The target here is the Peptidase S24/S26A/S26B/S26C domain-containing protein from Thermomonas, and the binder is a 73-residue minibinder. Everything said below about structure and binding comes from computational prediction, and nothing has been measured at the bench.

Target sequence: METTTANVRIELAQDTLRQFGFLRMRATGSSMLPAIAPGDLLTFRACSADQAQPGQVVLLRRSQGLVAHRLVACEGALLTTRGDALAATDEPAATASLLGVLVGQERGLRNLPAGGRYWLRRQRAARWLIQRFDAAHRLLNRMPVLVRLAA

Starting design: DDNENKIVVLIIPIGDDYIRLIIPPNIDPKSKDGYVIIDVSKDGEVKILERYGDVDKEKVQALIDRTKELFNQ

Backbone model:
């Protein structure tokens, strides 16, 4: 009934990560700009919530599919995450929804630090700008050179 | 070491008809291992687009079989 290729991809990705321990995906969307850009090749390692640390990018299963956002906190049975380009945190998620942690990132032929260098002043400034202004968000999403410089 | 037994796959939906599997996701001409690119259709048909070298055939088949199962749910 709803066996679309998009749904098959989501389920197969989840199963692959569970069964084989690693998954590679291309990033879509712009919620993790400037650290992760659309088209980046991401490598996730399977892990449980007690193996993930705040500041890492984690892969979660949500109702709409798979989301790769930065872990803010893990408290009890709930995780709090946020996209770097977003001002607000995500709705809390059950720890059981955590599938893995980002351990590899490539842009073109370049290896990048997984999830970027979150603490760098230029990255914090870029995130602040993106969070405040839609035009900056759209500009960085459409101009890969600028995303590389801000990363 | 977990890395020695892993398979890394890139999973790409092709329209509404196929899932493309790329194993390994980065086709590197300097790679010591092999690669395979496979389309799995909604009808369960499997088309091998490219194959080179040696790949873990059992894990590749498991991915194909799981893809077919998911299409049939």
């Amino acid at each position: 009934m709803e066996t679309t290729t998009a749904n098959v991809r989501i389920e197969l990705a989840q199963d692959t990560l569970r069964q084989f321990g690693f998954l590679r995906m291309r990033a879509t969307g712009s919620s993790m700009l400037p650290a992760i850009a659309p088209g980046d090749l991401l490598t996730f390692r399977a892990c449980s919530a007690d193996q993930a640390q705040p500041g890492q990018v984690v892969l979660l299963r949500r109702s709409q599919g798979l989301v790769a956002h930065r872990l803010v906190a893990c408290e009890g049975a709930l995780l709090t995450t946020r996209g770097d380009a977003l001002a607000a945190t995500d709705e809390p998620a059950a720890t059981a929804s955590l599938l893995g942690v980002l351990v590899g990132q490539e842009r073109g032929l370049r290896n990048l630090p997984a999830g970027g260098r979150y603490w760098l002043r230029r990255q914090r400034a870029a995130r602040w700008l993106i969070q405040r202004f839609d035009a900056a968000h759209r500009l960085l999403n459409r101009m890969p050179v600028l995303v590389r410089l801000a990363a | 070491d977990d890395n020695e037994n892993k398979i890394v796959v890139l999973i790409i939906p092709i329209g509404d008809d196929y899932i493309r599997l790329i194993i390994p996701p980065n086709i590197d001409p300097k790679s010591k291992d092999g690669y395979v690119i496979i389309d799995v259709s909604k009808d369960g048909e499997v088309k091998i687009l490219e194959r080179y070298g040696d790949v873990d055939k059992e894990k590749v088949q498991a991915l194909i079989d799981r893809t077919k199962e998911l299409f049939n749910q």

The starting design sits on the target with two elements. Its first strand, from Ile7 to Pro13, runs past the target's Phe20, Arg24, Thr16 and Arg9. Its helix lays Leu63, Arg66, Leu70 and Phe71 along the target helix that carries Val8, Glu11, Leu12 and Asp15. Binder Arg66 also forms a salt bridge with target Asp15, and the backbone of binder Gly15 hydrogen-bonds to target Thr5. This design is the first parent.

## P13A/A62I

Binder Pro13, at the end of the first strand, rests against target Thr5 and Arg9. Binder Ala62, on the helix, only grazes target Phe20. With both substitutions the candidate ranks level with the parent, which stays in place. Ala13 keeps both contacts, Ile62 just brushes target Gln19 and Phe20, and the backbone bond to Thr5 passes from binder Gly15 to Asp16. The pair cannot show whether one substitution offsets the other.

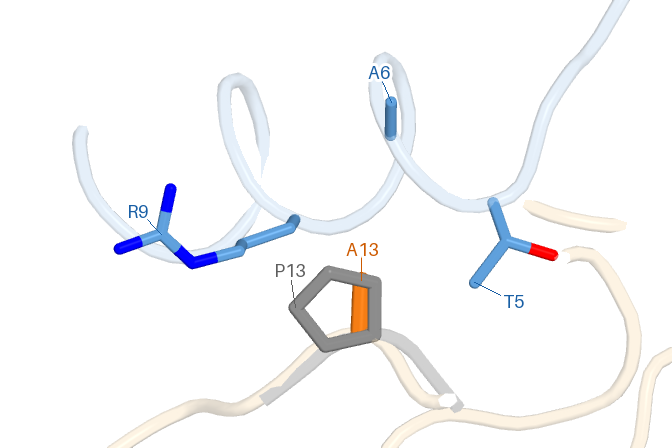
P13A in close-up, with the old side chain gray, the new one orange, and target Thr5, Ala6 and Arg9 blue. Only one of the repeated predictions is pictured each time, with dashes for its possible hydrogen bonds; the text goes by what most predictions agree on, which may be fewer bonds.

## Y52H/D54E

Binder Tyr52 is on the fourth strand and Asp54 in the loop after it; neither touches the target. The candidate ranks better than the parent and replaces it, so both substitutions are carried forward. His52 and Glu54 do not reach the target either. The contacts therefore leave the gain unexplained, and any effect is presumably indirect.

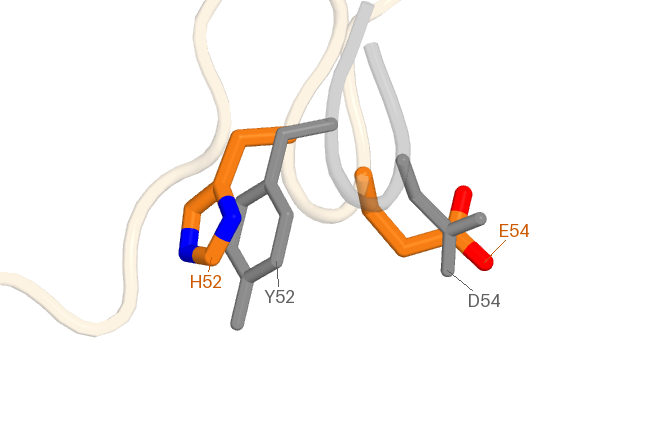
Y52H and D54E in close-up, with no target residue near enough to be drawn.

## K59S/R66A

Both positions are on the binder's helix. Lys59 lies against target Phe20, and Arg66 against target Leu12. Without these two long side chains the candidate ranks far worse, and the parent stays. The prediction no longer places the binder reliably, so no new contacts can be read. Losing two charged side chains at once probably loosens the helix's hold, but the pair does not say which matters more.

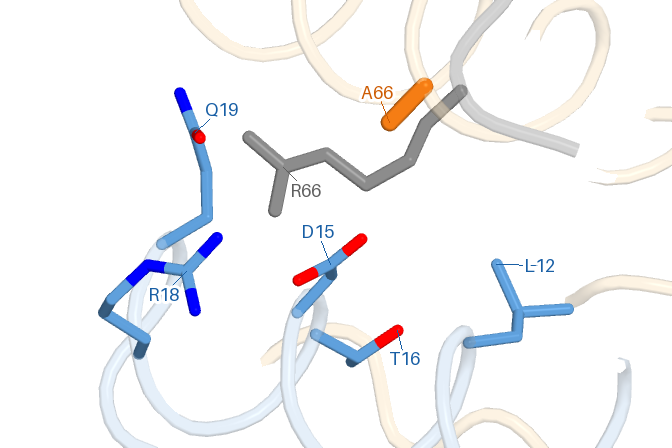
R66A in close-up, with target Leu12, Asp15, Thr16, Arg18 and Gln19.

## L10Q/N26H/K30Q

Binder Leu10, on the first strand, touches target Met25 and Leu41. Binder Asn26, in a loop, hydrogen-bonds to target Glu106, while Lys30 stays clear of the target. Predicted binding is essentially unchanged, and the parent is kept. Gln10 now leans on target Arg24 and Leu41, His26 only skims Arg24 and Glu106, and Gln30 remains clear. Binder Ile11 gains target Leu23 and Phe71 gains Thr4, which may make up for the lost hydrogen bond.

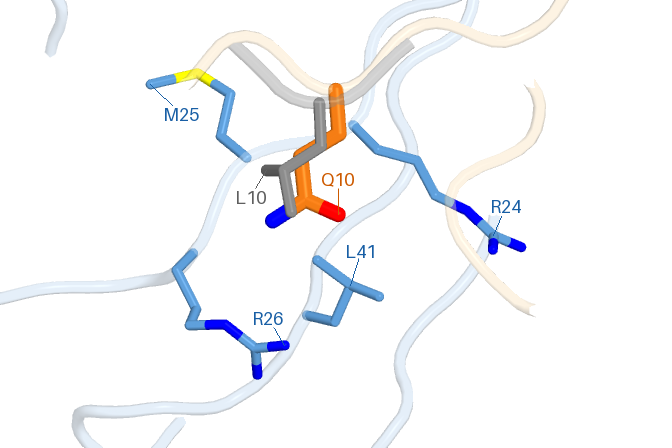
L10Q in close-up, with target Arg24, Met25, Arg26 and Leu41.

## P13A

Here the proline substitution is tried alone. In the parent, binder Pro13 still sits against target Thr5 and Arg9. The candidate ranks worse and is not adopted. Ala13 keeps both neighbors, but binder Val9 loses its backbone pairing with target Arg24, and Leu10 loses Met25. Asp16 takes over from Gly15 in bonding to Thr5. Alanine is smaller than proline and lacks its rigid ring, so it may support the strand less well.

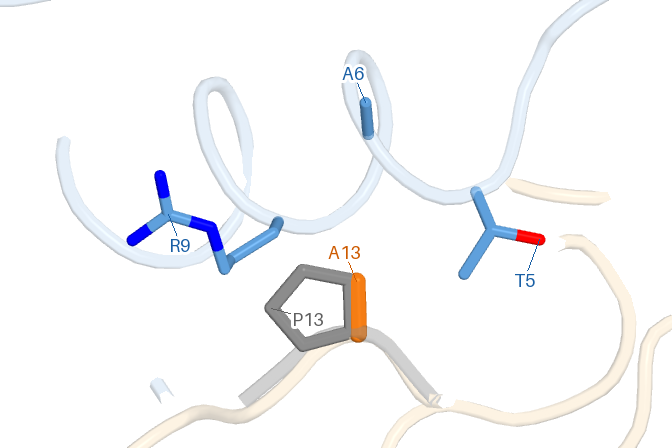
P13A in close-up, with target Thr5, Ala6 and Arg9.

## L10Q/P24D/R51S

Binder Leu10 again starts on target Met25 and Leu41. Binder Pro24, on the second strand, and Arg51, on the fourth, have no lasting contact with the target. This candidate ranks far better and becomes the parent, with all three substitutions carried forward. Gln10 rests on target Arg24, and binder Asp24 forms a salt bridge with that same arginine; Ser51 touches nothing. Binder Ile11 gains Leu23, Ile27 gains Phe22 and Phe71 gains Thr4, while Leu63 lets go of Thr16. An acid beside a target arginine is a plausible source of the gain, though no candidate isolates it.

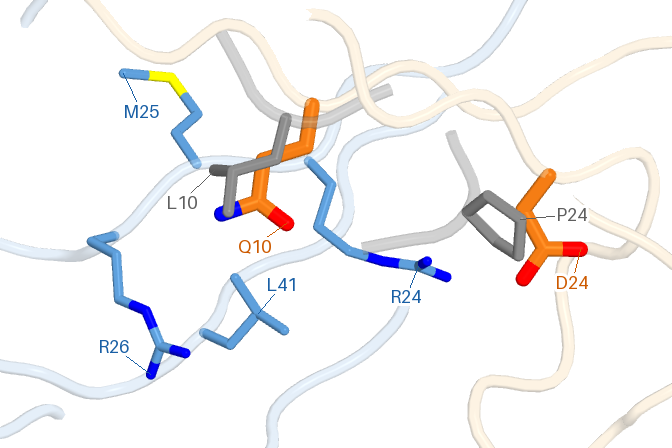
L10Q and P24D in close-up, with target Arg24, Met25, Arg26 and Leu41.

## I11L

Binder Ile11, mid-strand, nestles among target Arg9, Leu12, Ala13 and Leu23. Replacing it with leucine gives weaker predicted binding, and the parent holds. Leu11 keeps Leu12, Ala13 and Leu23, but trades its packing against Arg9 for a backbone hydrogen bond to it. Binder Phe71 also loses Thr4 and Thr5. The two side chains match in size and polarity, so the difference may lie in their shape.

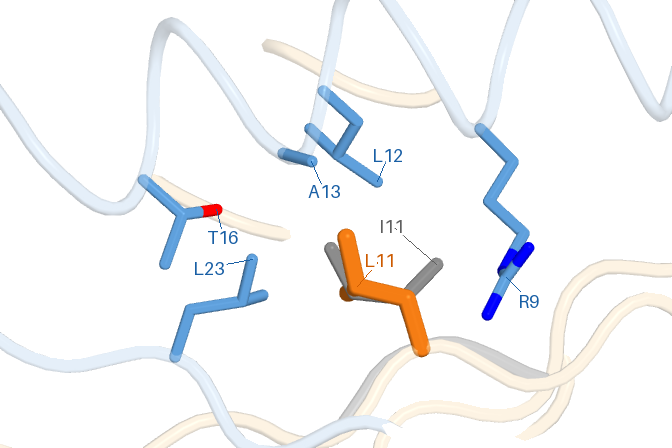
I11L in close-up, with target Arg9, Leu12, Ala13, Thr16 and Leu23.

## V9E/D16H

Binder Val9 rests on target Thr16 and pairs through its backbone with target Arg24. Binder Asp16, in the following loop, skims Thr3, Thr4 and Thr5. The double substitution ranks far worse, leaving the parent unchanged. The whole binder settles differently: Glu9 only skims Arg24, His16 only Thr5, and binder Ile7, Val8 and Gln10 lose Phe20, Phe22 and Arg24 respectively. A charged side chain probably suits Val9's place poorly, although D16H may contribute.

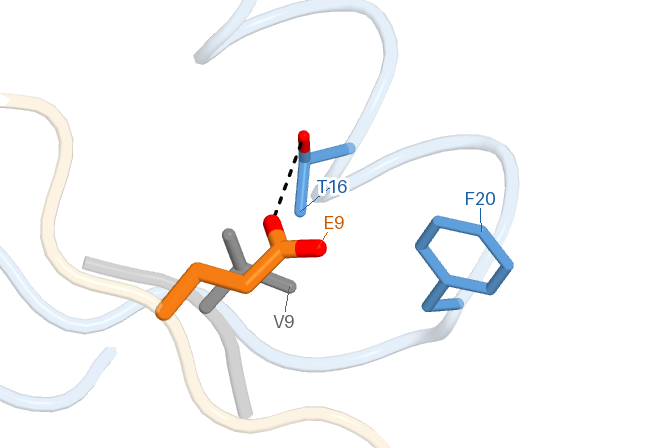
V9E in close-up, with target Thr16 and Phe20.

## P13H

Binder Pro13 still covers target Thr5 and Arg9 in the parent. With histidine there, the candidate ranks worse and is set aside. His13 leaves both residues and merely grazes target Ala151. Binder Ile11 loses its packing on Arg9, Ile19 loses Thr5, and Gly15 loses its backbone bond to Thr5. New backbone pairings, Val9 with target Phe22 and Ile11 with Arg24, do not compensate. Histidine is probably too large and polar for this spot.

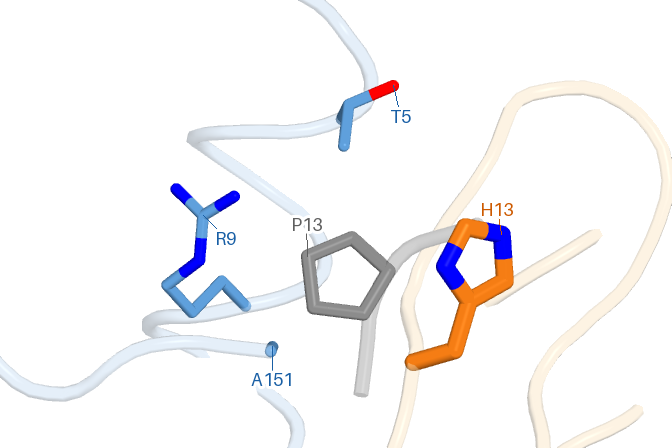
P13H in close-up, with target Thr5, Arg9 and Ala151.

## P25N

Binder Pro25 is in the loop after the second strand. It leans on target Arg24 in the starting design, but has no firm contact in the current parent. The asparagine candidate ranks better and becomes the new parent, carrying P25N forward. Asn25 makes no firm contact either, so the interface offers no explanation for the improvement.

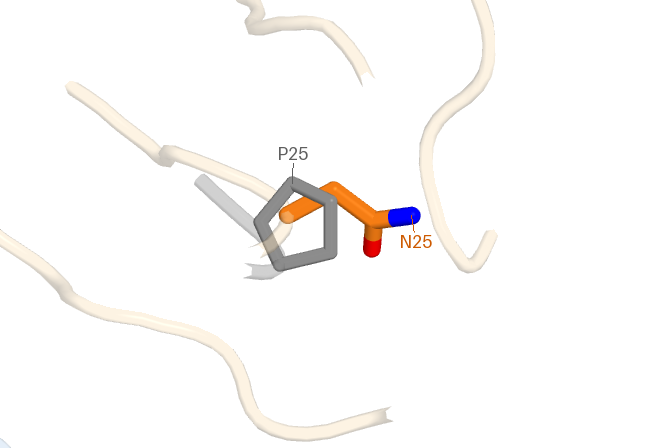
P25N in close-up, with no target residue near enough to be drawn.

## I7K/G15A/P29R

Binder Ile7 covers target Phe20, the backbone of binder Gly15 bonds to Thr5, and binder Pro29 brushes Asn111. Together the three substitutions rank lower than the parent, which remains. Lys7 stays on Phe20 and adds a backbone pairing with it, Ala15 bonds to Arg9 instead of Thr5, and Arg29 forms a salt bridge with target Glu106. Meanwhile the salt bridge between binder Asp24 and target Arg24 disappears, as do Pro13's contact with Thr5 and Arg66's with Leu12. The new charge pair apparently does not repay those losses.

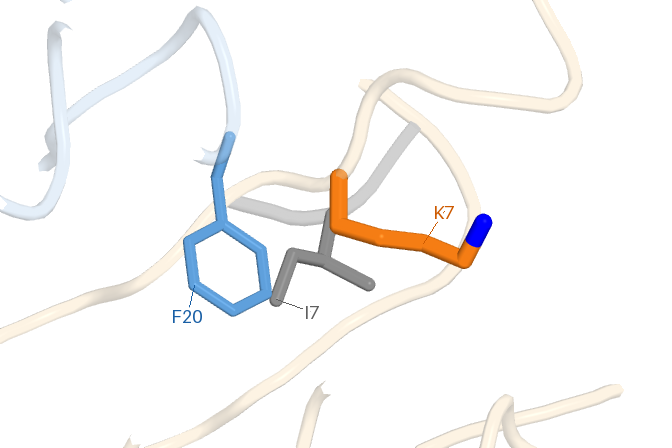
I7K in close-up, with target Phe20.

## R66L

Binder Arg66 lies over target Leu12 and forms a salt bridge with target Asp15. With leucine in its place, predicted binding is weaker, and the parent stands. Leu66 still touches both residues, but being uncharged it cannot form the salt bridge. That loss is the likeliest reason, and it agrees with the poor showing of K59S/R66A.

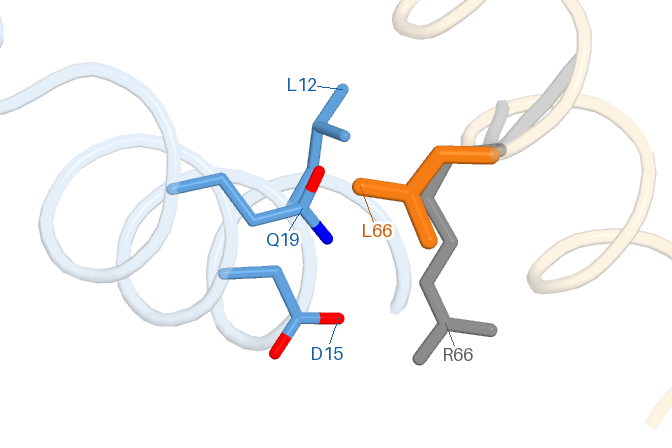
R66L in close-up, with target Leu12, Asp15 and Gln19.

## Y18K/A62I

Binder Tyr18, on the second strand, skims target Thr5, and binder Ala62 skims Phe20. The candidate ranks about even with the parent, so neither substitution is kept. Lys18 touches Thr5 as lightly as before, while Ile62 now sits properly against Phe20. That added nonpolar contact brings no visible benefit, perhaps because both positions lie at the margin of the interface.

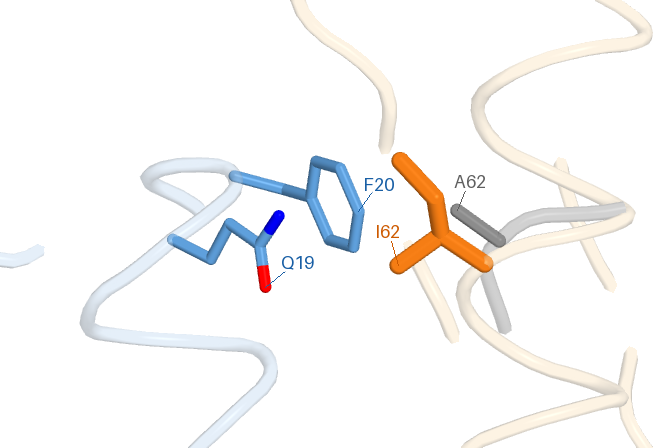
A62I in close-up, with target Gln19 and Phe20.

## K68I

Binder Lys68 is on the helix but has no firm contact with the target. Its replacement leaves the ranking about where it was, and the parent continues. Ile68 makes no firm contact either, which fits the flat result.

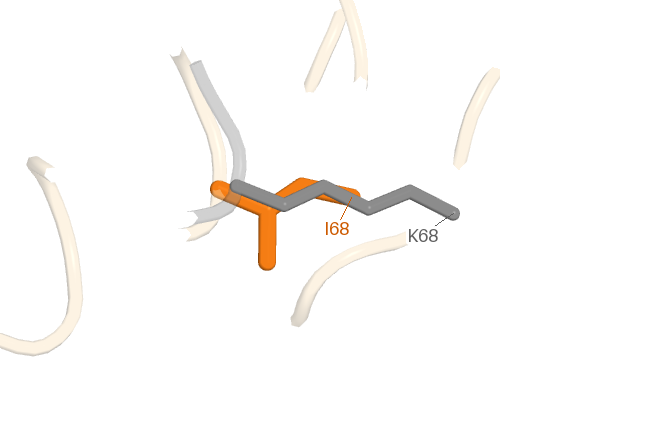
K68I in close-up, with no target residue near enough to be drawn.

## V8D/V9T/Q10Y

These are three neighbors on the first strand. Binder Val8 covers target Phe22 and Arg24, Val9 sits on Thr16 and pairs by backbone with Arg24, and Gln10 rests on Arg24. The triple substitution ranks far worse, and the parent is retained. Asp8 forms a salt bridge with Arg24 but gives up Phe22; Thr9 keeps Thr16 but not the backbone pairing; Tyr10 moves to Leu41. Binder Asp24 loses its own salt bridge to Arg24, Ile7 loses Phe20 and Ile27 loses Phe22. Asp8 may compete with Asp24 for one arginine, though the three changes cannot be separated.

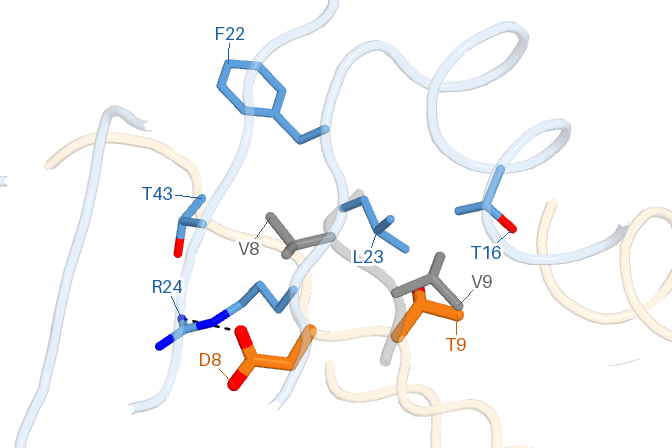
V8D and V9T in close-up, with target Thr16, Phe22, Leu23, Arg24 and Thr43.

## E4I

Binder Glu4, in the loop before the first strand, does not engage the target. Swapping it for isoleucine makes no real difference to the ranking, and the parent stays. Ile4 does not engage the target either, consistent with a position outside the interface.

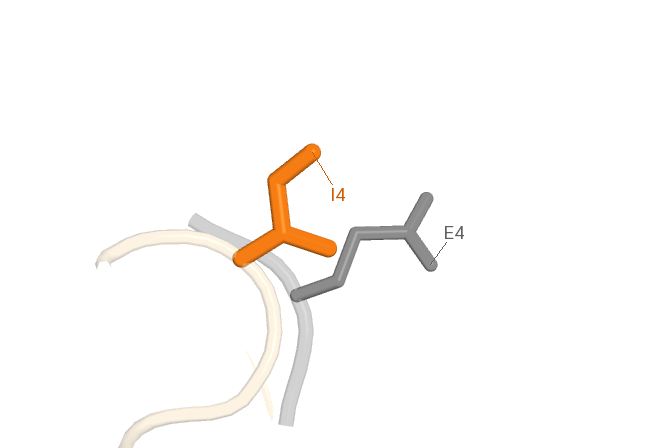
E4I in close-up, with no target residue near enough to be drawn.

## Q10E

Binder Gln10 rests against target Arg24. The glutamate candidate ranks on a par with the parent, which is kept. Glu10 holds the same contact, with no salt bridge predicted. Since binder Asp24 already pairs with this arginine, a second acid may have little to add.

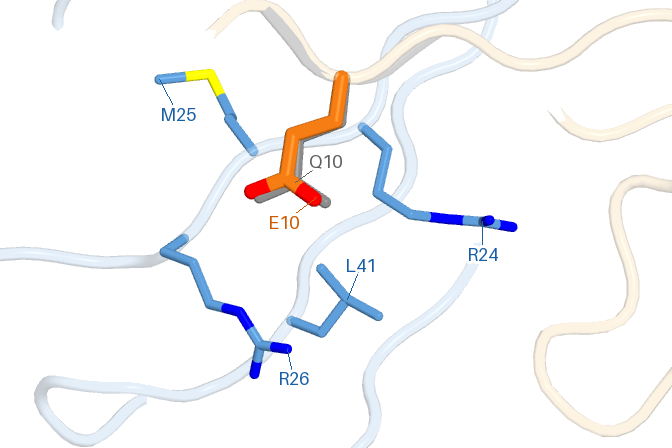
Q10E in close-up, with target Arg24, Met25, Arg26 and Leu41.

## V8F/I11V/I27V

Binder Val8 covers target Phe22 and Arg24; Ile11 touches Arg9, Leu12, Ala13 and Leu23; Ile27, in a loop, meets Phe22. The combination ranks much the same as the parent, and its substitutions are not carried forward. Phe8 keeps its contacts and adds Thr43, whereas Val11 loses Ala13 and Leu23, and Val27 loses Phe22. Binder Asn26 gains a backbone bond to Arg24, and Lys30 gains Leu109. Gains and losses among these nonpolar swaps may simply cancel.

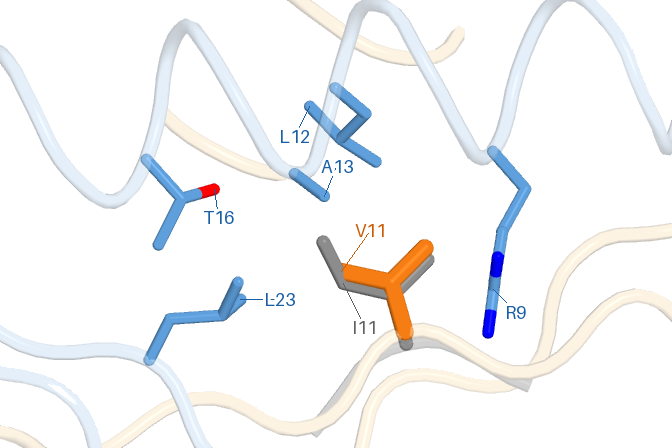
I11V in close-up, with target Arg9, Leu12, Ala13, Thr16 and Leu23.

## The overall best

The best design is the P25N candidate, which carries Y52H, D54E, L10Q, P24D, R51S and P25N. It is predicted to rank far better than the starting design.

Final design: DDNENKIVVQIIPIGDDYIRLIIDNNIDPKSKDGYVIIDVSKDGEVKILESHGEVDKEKVQALIDRTKELFNQ

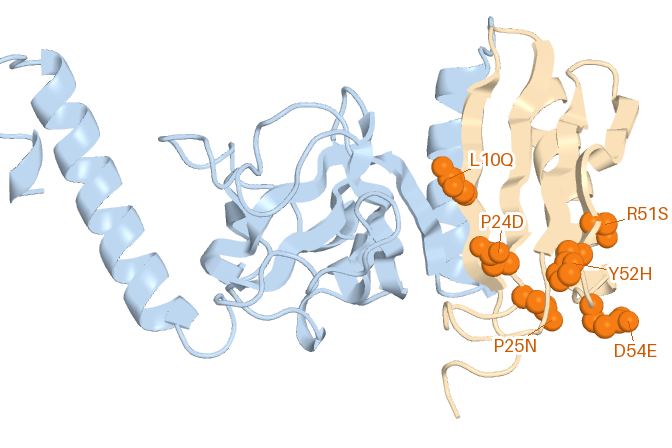
The whole final complex, with the target pale blue, the binder pale orange, and the side chains that differ from the start as orange spheres.

## What this target wants from a binder

The predictions favor a nonpolar first strand. Ile7, Val8, Val9 and Ile11 cover target Phe20, Phe22, Thr16 and Leu12, and every candidate placing a charge at position 7, 8 or 9 ranks lower, always alongside other changes. Phenylalanine at 8 and valine at 11 are tolerated together, while leucine at 11 is not favored. Position 10 is more forgiving: glutamine and glutamate rank alike beside target Arg24.

Proline is the best-supported choice at 13, against Thr5 and Arg9. Histidine ranks worse there, and so does alanine alone, though alanine paired with A62I is neutral. On the helix, a long, positively charged side chain at 66 is favored for target Asp15. Lys59, over Phe20, may help too, but is tested only together with Arg66.

An acid at 24, facing target Arg24, is a promising feature whose share of the gain is unproven. The improvements with Y52H/D54E and P25N have no visible cause at the interface, so they are better treated as particular to this binder than as rules. The main things to avoid are charge in the middle of the strand and the loss of Arg66.